Side-chain swaps in a nanobody against an Enterococcus toxin protein

The target is a polymorphic toxin type 50 domain-containing protein from Enterococcus.

Target sequence: MKDFRYDNKYDNIRSKINAEKFNRHIRGTKEYEAYLARGTRTGQAPSYLTISAKKAQQLISENVKDFNIAKQRIDFGSNIGYYVDQKTGKTQATTVGVVHVSKTGIHIVPTRPRGG

Starting nanobody, numbered sequentially rather than by an antibody scheme: QLQLVESGGGLVQPGGSLRLSCEASGFTFEEQIMYWYRQAPGKQRELVAFIIPGDITAYADSVKGRFTISRDNAKNTVYLQMNSLRPEDTAIYYCAKRLDTSDGISYYWGKGTPVTVSS

Computed backbone of the complex, before any changes:
């Protein structure tokens, strides 16, 4: 039950991209490589973003209404990256992400495209 | 029809090199993660390497720095360059892709190409 809203101080903190968690989904970063390594023995690879942190921050500002929701699935209406289906190994471009909010900030994880 | 055809295996001395190829057909190759597995006598198949679209690669610890996976989407082909080969790399090497089934994770396997590393 979250009928109580945080003040604007908490909104500012929760609305800002957490760089470490964002980088887990950016190919070529050390964070991405560490995340990939955790799934390598089972042949799993993370979904990945193709947008910058600046663009991701802009999309969050335009599309997220409530920063007290820990997870929400949002269709951003433009390509944000690639969903990697762990079952089939198929990769698909997607406009859809799960927005994760924590006390240290926010980030986007690409998820299954609509109709897919 | 789905096909994966491996080639390039053989007998090689320790420290030598081989390049394996796997030609694929019957699916949209460029959107698919492609895998190399290997199976030594009396052991289970084990992951060697995989490559995702956009050419991000991952390797089993036992082959890091010695093996390189790559792909050529124009030729529907995935490669495994194997350098500094050791006797423990002796195995049948399989190209694989995951299947789109409702029953969980399964693979389509190629026929395999044998690699023997021996003095």
């Amino acid at each position: 039950m979250k009928d109580f809203r945080y003040d604007n101080k908490y909104d500012n903190i929760r609305s800002k991209i957490n760089a470490e968690k964002f980088n887990r989904h950016i190919r070529g970063t050390k964070e991405y490589e560490a995340y990939l390594a955790r799934g390598t023995r089972t042949g799993q690879a993370p979904s990945y973003l193709t947008i910058s942190a600046k663009k991701a921050q802009q999309l969050i500002s335009e599309n997220v209404k409530d920063f007290n929701i820990a997870k929400q699935r949002i269709d951003f209406g433009s390509n944000i990256g690639y969903y990697v289906d762990q079952k089939t190994g198929k990769t698909q471009a997607t406009t859809v992400g799960v927005v994760h909010v924590s006390k240290t900030g926010i980030h986007i994880v690409p998820t299954r495209p609509r109709g897919g | 029809q789905l096909q994966l055809v491996e080639s390039g295996g053989g007998l090689v001395q320790p420290g030598g090199s081989l390049r394996l190829s796997c030609e694929a057909s019957g699916f949209t190759f460029e959107e698919q993660i492609m895998y190399w597995y290997r199976q030594a006598p009396g052991k289970q198949r084990e992951l060697v390497a995989f490559i995702i679209p956009g050419d991000i690669t991952a390797y089993a610890d036992s082959v890091k720095g010695r093996f390189t996976i790559s792909r050529d989407n124009a030729k529907n082909t995935v490669y495994l360059q194997m350098n500094s080969l050791r006797p423990e790399d002796t195995a049948i090497y399989y190209c694989a892709k995951r299947l789109d089934t409702s029953d969980g994770i399964s693979y389509y396997w190629g026929k395999g190409t044998p690699v023997t590393v021996s003095s």

Nothing here was tested in a lab, so every structure and every effect on binding is a prediction.

The first mutant is Y35A, in the nanobody's CDR1 loop, and the predicted verdict on binding is far worse than for the start. Y35 lies against the target's G43 and hydrogen bonds to its backbone. Glycine has no side chain, which lets a large ring come close to the main chain. Alanine has neither the reach nor the hydroxyl, which may be why this mutant cannot be placed on the target with confidence. The starting design remains the parent, meaning the best design so far and the base for the next swap.

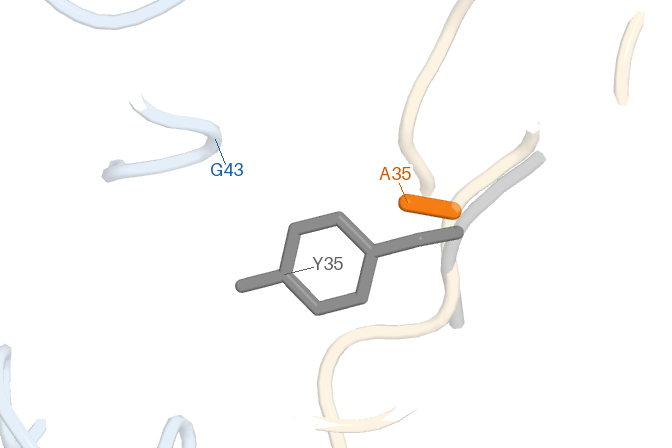
Y35A beside the target's G43, with the old side chain in gray, the new one in orange and the target in blue. In every panel, a dashed line is a polar contact in that particular model; the text follows the consensus of the predictions, so the two can differ.

The E31S mutant, also in CDR1, is predicted to perform about on par with the parent. The glutamate rests against the target's K90 and forms a salt bridge with it. Serine gives that up but keeps the backbone hydrogen bonding to the target's T91. In this parent, the charge pair seems to add little, as is common when water competes for the charges. The swap is not kept.

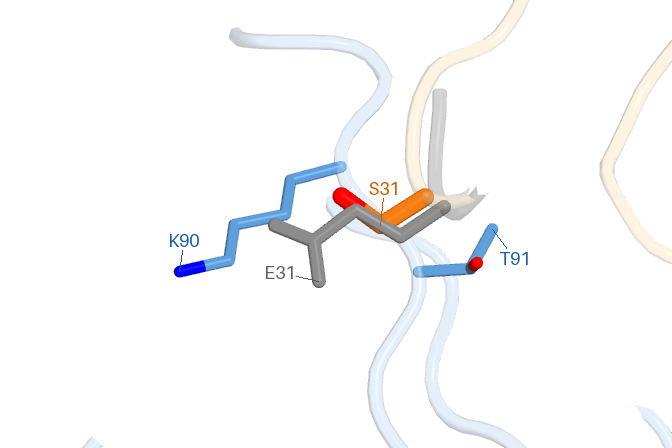
E31S with the target's K90 and T91.

Introduced into CDR3, R98S severely impairs modelled binding. The arginine reaches between separate target loops, hydrogen bonding to the backbone at T42 and Q86 while leaning on T88. With serine, no reliable arrangement of the complex emerges. Arginine's long arm and hydrogen bond donors suit backbone carbonyls, and serine is probably too short to span the gap. R98 stays.

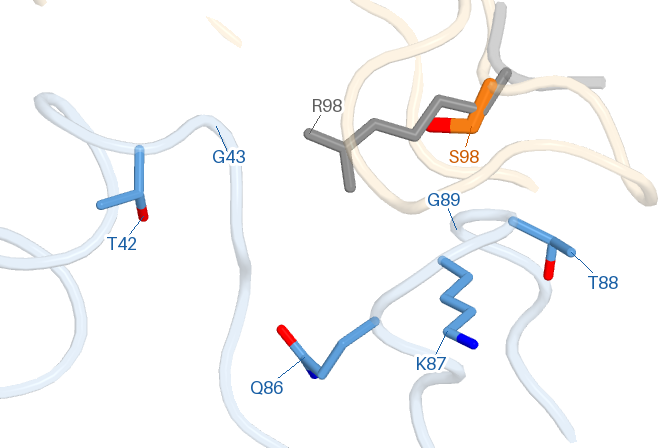
R98S with the target's T42, G43 and the stretch from Q86 to G89.

With F50W in CDR2, the predicted interaction is undermined. The phenylalanine sits where a target helix gives way to a loop, touching L36, T40 and G43. Tryptophan trades L36 for the target's G39. The effects spread, too: the binder's L47 and A58 both lose touch with the target's T40, and its E31 loses the salt bridge to K90. The larger ring seems to shift a patch that already fits, so the parent keeps F50.

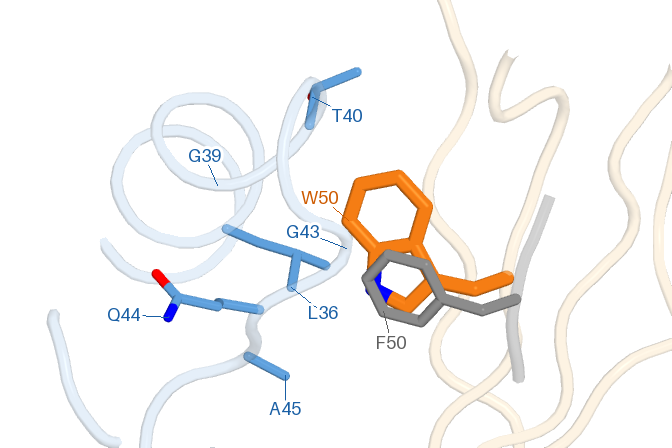
F50W among the target's L36, G39, T40 and G43.

One would expect S102P, in CDR3, to bind more tightly than the parent. The contacts do not explain why. Serine and proline both only graze the target's K87, and the binder's L47 even loses its contact with the target's T40. Proline restricts the backbone, so it may hold CDR3 in a useful shape, though that is an inference. S102P is carried forward, and this mutant becomes the parent.

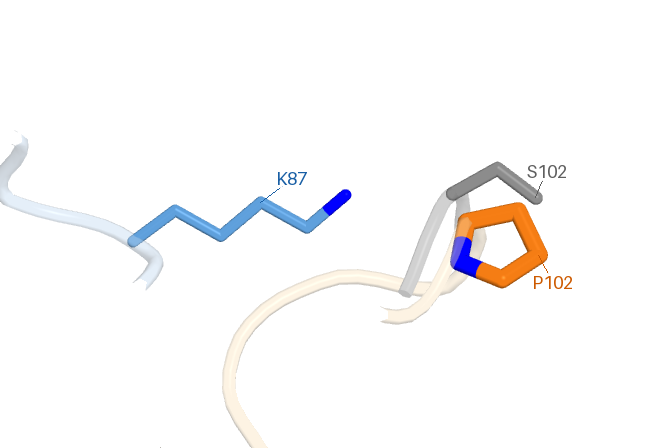
S102P near the target's K87.

Computed affinity following R98H turns out lower than the new parent's. Histidine hydrogen bonds to the backbone of the target's K87 and lies against T88 and G89, but arginine's links to T42 and Q86 are gone. Packing shifts elsewhere: among other changes, the binder's I33 gains the target's V84, while its F50 moves off G43 and Q44 and picks up G39. Histidine appears able to hold one target loop without reaching the other, which fits a milder setback than serine caused. Arginine is retained.

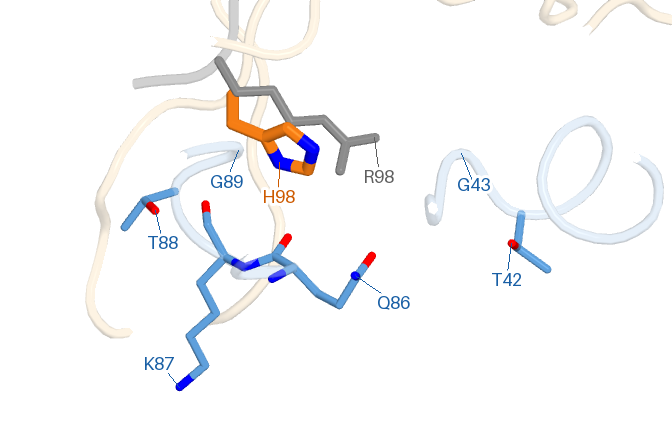
R98H with the target's T42, Q86, K87, T88 and G89.

For I56W in CDR2, the modelled verdict is that binding worsens. Isoleucine nestles against the target's R27 and the helix residue Y32. Tryptophan keeps R27 but touches G28 in place of Y32. The binder's L47 regains the target's T40, which is evidently not enough to compensate. A compact, branched side chain probably fits beside the tyrosine better than a broad ring does, and I56 stays.

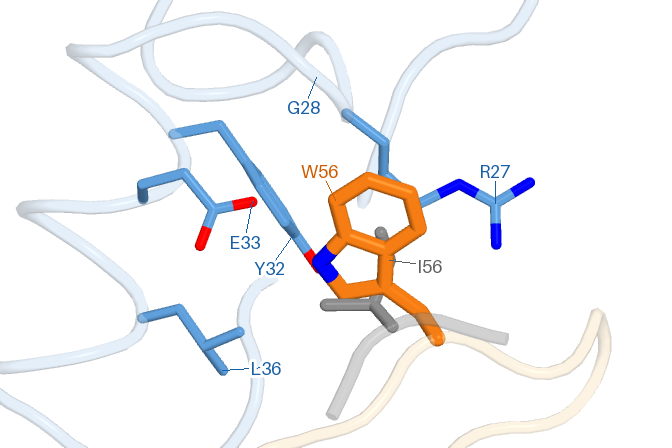
I56W with the target's R27, G28 and Y32.

F50W comes up again, now on the parent carrying P102, and is predicted to perform far worse against the target. Here phenylalanine touches the target's L36, T40, G43 and Q44. Tryptophan keeps them all and adds G39 and A45, and the binder's L47 returns to T40. But the binder's A58 is again separated from T40. Crowding is a plausible cause in both parents, and touching more of the target clearly need not mean fitting it better. The swap is dropped.

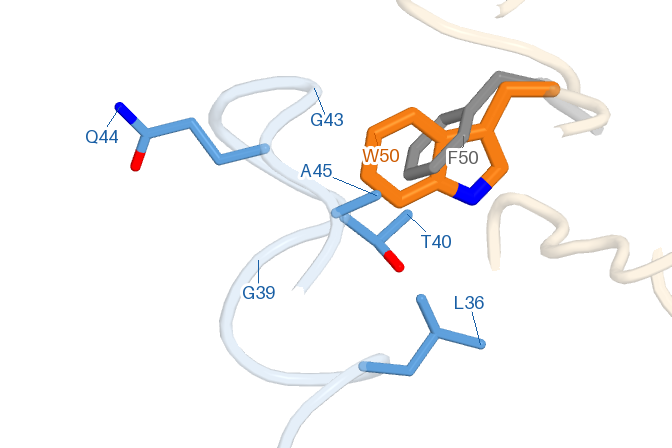
F50W with the target's L36, G39, T40, G43, Q44 and A45.

Swapped into CDR2, G54S leaves predicted binding about where it was. The glycine only brushes the target's R27, whereas serine makes a hydrogen bond to the target's Y48. That bond may merely repay the cost of displacing water or giving up glycine's backbone freedom. With no clear gain, the parent keeps G54.

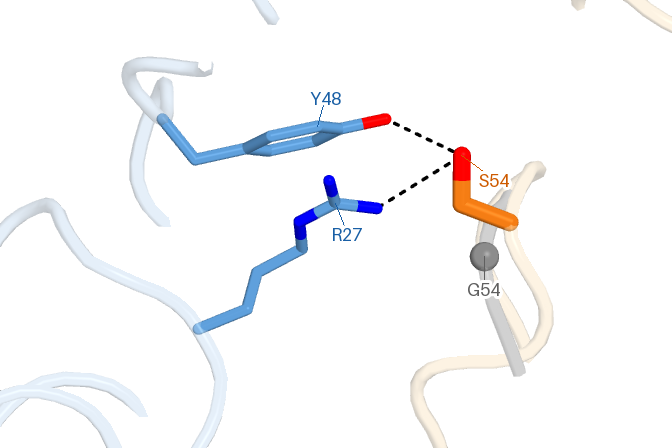
G54S with the target's R27 and Y48.

Due to F50Q, the modelled interaction is badly undermined. The parent's ring covers the target's L36, T40, G43 and Q44, while the glutamine mutant has no trustworthy placement from which to read contacts. A flexible, polar amide is probably a poor substitute for a flat, nonpolar face. Together with the tryptophan mutants, this suggests that position 50 is sensitive to both size and chemistry. Phenylalanine remains.

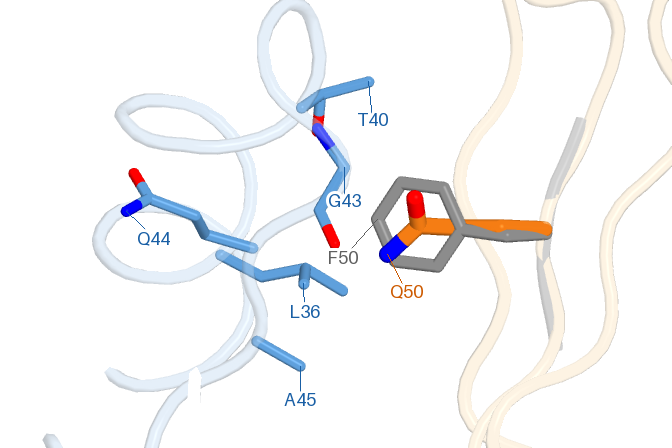
F50Q laid onto the parent's pose, with the target's L36, T40, G43, Q44 and A45.

The L99W mutant, in CDR3, would be expected to bind more weakly than the parent. Leucine only skims the target's K87 and T88, and tryptophan only skims K87, so the clearer changes lie elsewhere. The binder's D100 moves from T88 to K87, its F50 loses the target's Q44, and its A58 loses T40 as L47 regains it. The added bulk may disturb the loop without making a useful contact of its own. L99 stays.

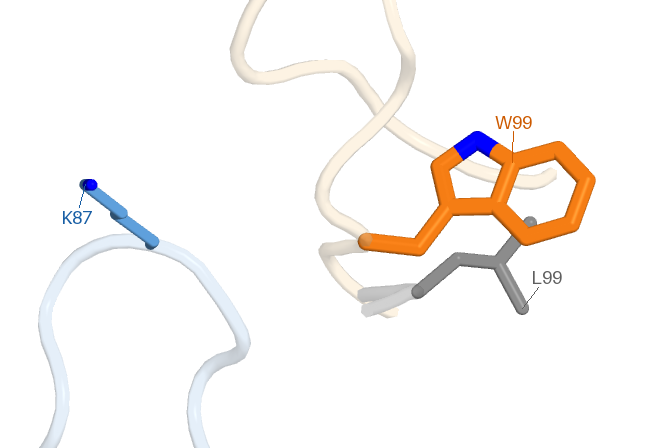
L99W near the target's K87.

Predicted affinity after A58N, in CDR2, comes out lower. Alanine sits against L36 and T40 on the target's helix. Asparagine keeps that packing and adds hydrogen bonds to T40 and the backbone of L36, but the binder's F50 loses its contact with T40. Positions 50 and 58 seem to share limited room, since enlarging either one takes the other off that threonine. The parent keeps its alanine.

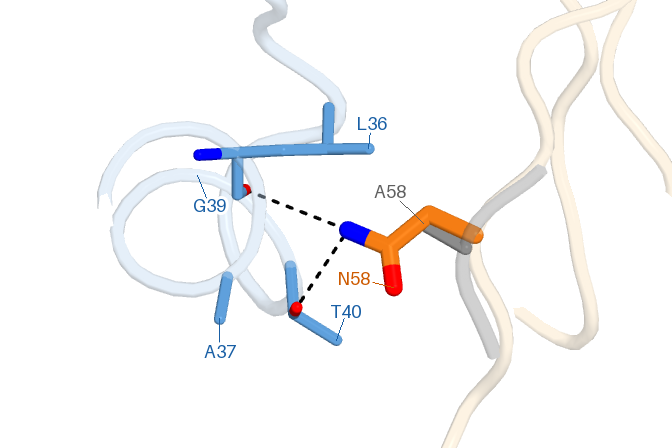
A58N with the target's L36, A37, G39 and T40.

E31S returns, this time alongside P102, and the computed verdict is worse binding. In this parent, E31 shows no salt bridge to lose and holds the target's T91 through backbone hydrogen bonding. Serine keeps only the backbone-to-backbone part of that, while the binder's R98 gains a contact with the target's K87. The earlier, neutral E31S left the bonding to T91 intact, which may account for the difference. E31 is kept.

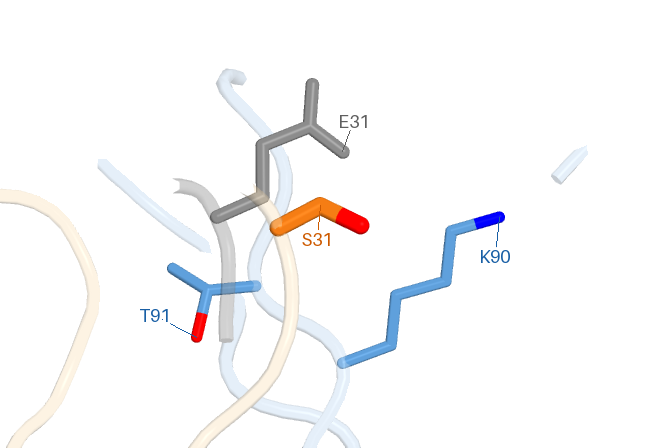
E31S beside the target's K90 and T91.

Against the target, the CDR3 mutant D100Y is predicted to perform worse than the parent. Aspartate rests on the target's T88, whereas tyrosine rests on K87. The binder's I105 also meets K87 and its L47 regains T40, but its T101 loses a backbone hydrogen bond to K87 and its F50 leaves Q44. The ring probably changes how CDR3 lines up with this target loop, at a cost the new packing does not cover. The swap is set aside.

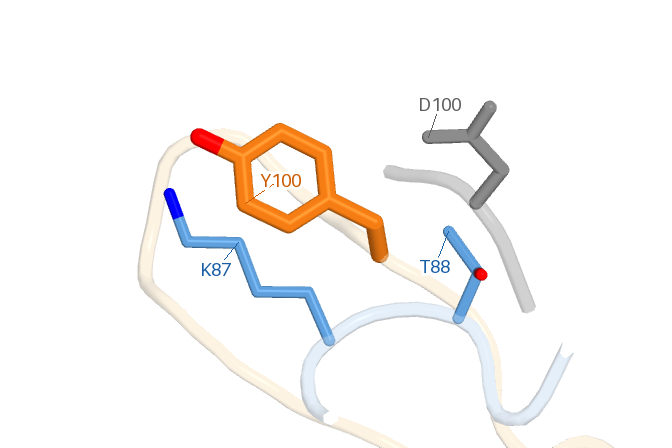
D100Y with the target's K87 and T88.

Placed in the parent's CDR3, S106T makes no appreciable difference to modelled binding. Neither serine nor threonine keeps up any contact with the target, so the extra methyl group presumably has little to help or hinder. The parent is unchanged.

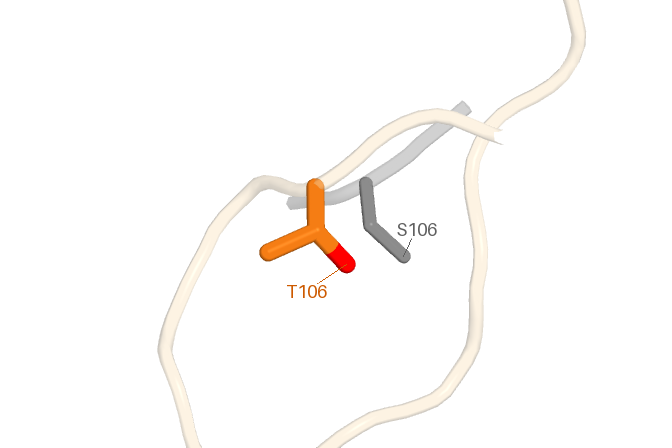
S106T, with no target residue close enough to be drawn.

With P53R in CDR2, the predicted interaction is greatly reinforced. Proline simply rests against the target's T91. Arginine keeps that contact, adds a hydrogen bond to T91 and reaches Y82, another strand residue of the target. Its flat guanidinium group is well suited to lying against an aromatic ring while donating a hydrogen bond, which probably explains much of the gain. Elsewhere, the binder's L47 and I105 pick up the target's T40 and K87 respectively, and its F50 releases Q44. P53R is kept.

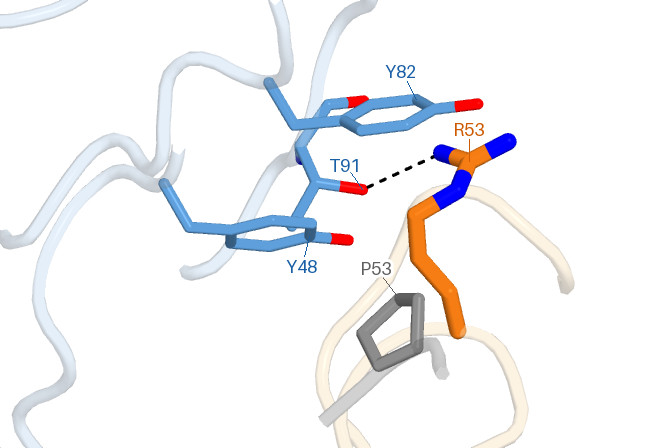
P53R with the target's Y48, Y82 and T91.

The best design overall is S102P+P53R, which is predicted to bind far better than the start and has a confidently modelled interface.

Final nanobody: QLQLVESGGGLVQPGGSLRLSCEASGFTFEEQIMYWYRQAPGKQRELVAFIIRGDITAYADSVKGRFTISRDNAKNTVYLQMNSLRPEDTAIYYCAKRLDTPDGISYYWGKGTPVTVSS

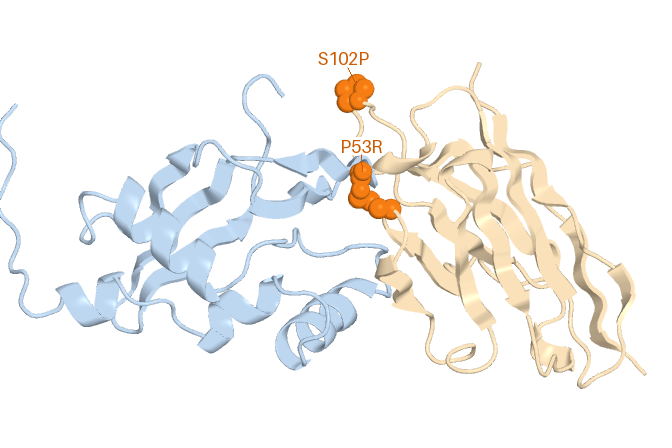
The whole final complex, with the target in pale blue, the binder in pale orange and the changed side chains, R53 and P102, as orange spheres.

The predictions favor a binder that grips the backbone of this target's loops with long side chains. That means tyrosine at position 35 against the target's G43, and arginine at 98 spanning the target's T42 and Q86. A second arginine, at 53, extends the interface across the target's strand residues Y82 and T91. Backbone hydrogen bonds from the binder's E31, I33 and T101 to the target's T91, G89 and K87 support this side, and glutamate is the safer choice at 31. Proline is favored at 102 despite making almost no contact.

Along the target's helix, the predictions favor nonpolar side chains of closely matched size: phenylalanine at binder position 50, isoleucine at 56 and alanine at 58. They argue against shortening 35 or 98, putting a polar amide at 50 or 58, and adding aromatic bulk at 50, 56, 99 or 100. Small swaps at 54 and 106 are tolerated but bring no clear benefit. An added contact is best judged together with what its neighbors lose.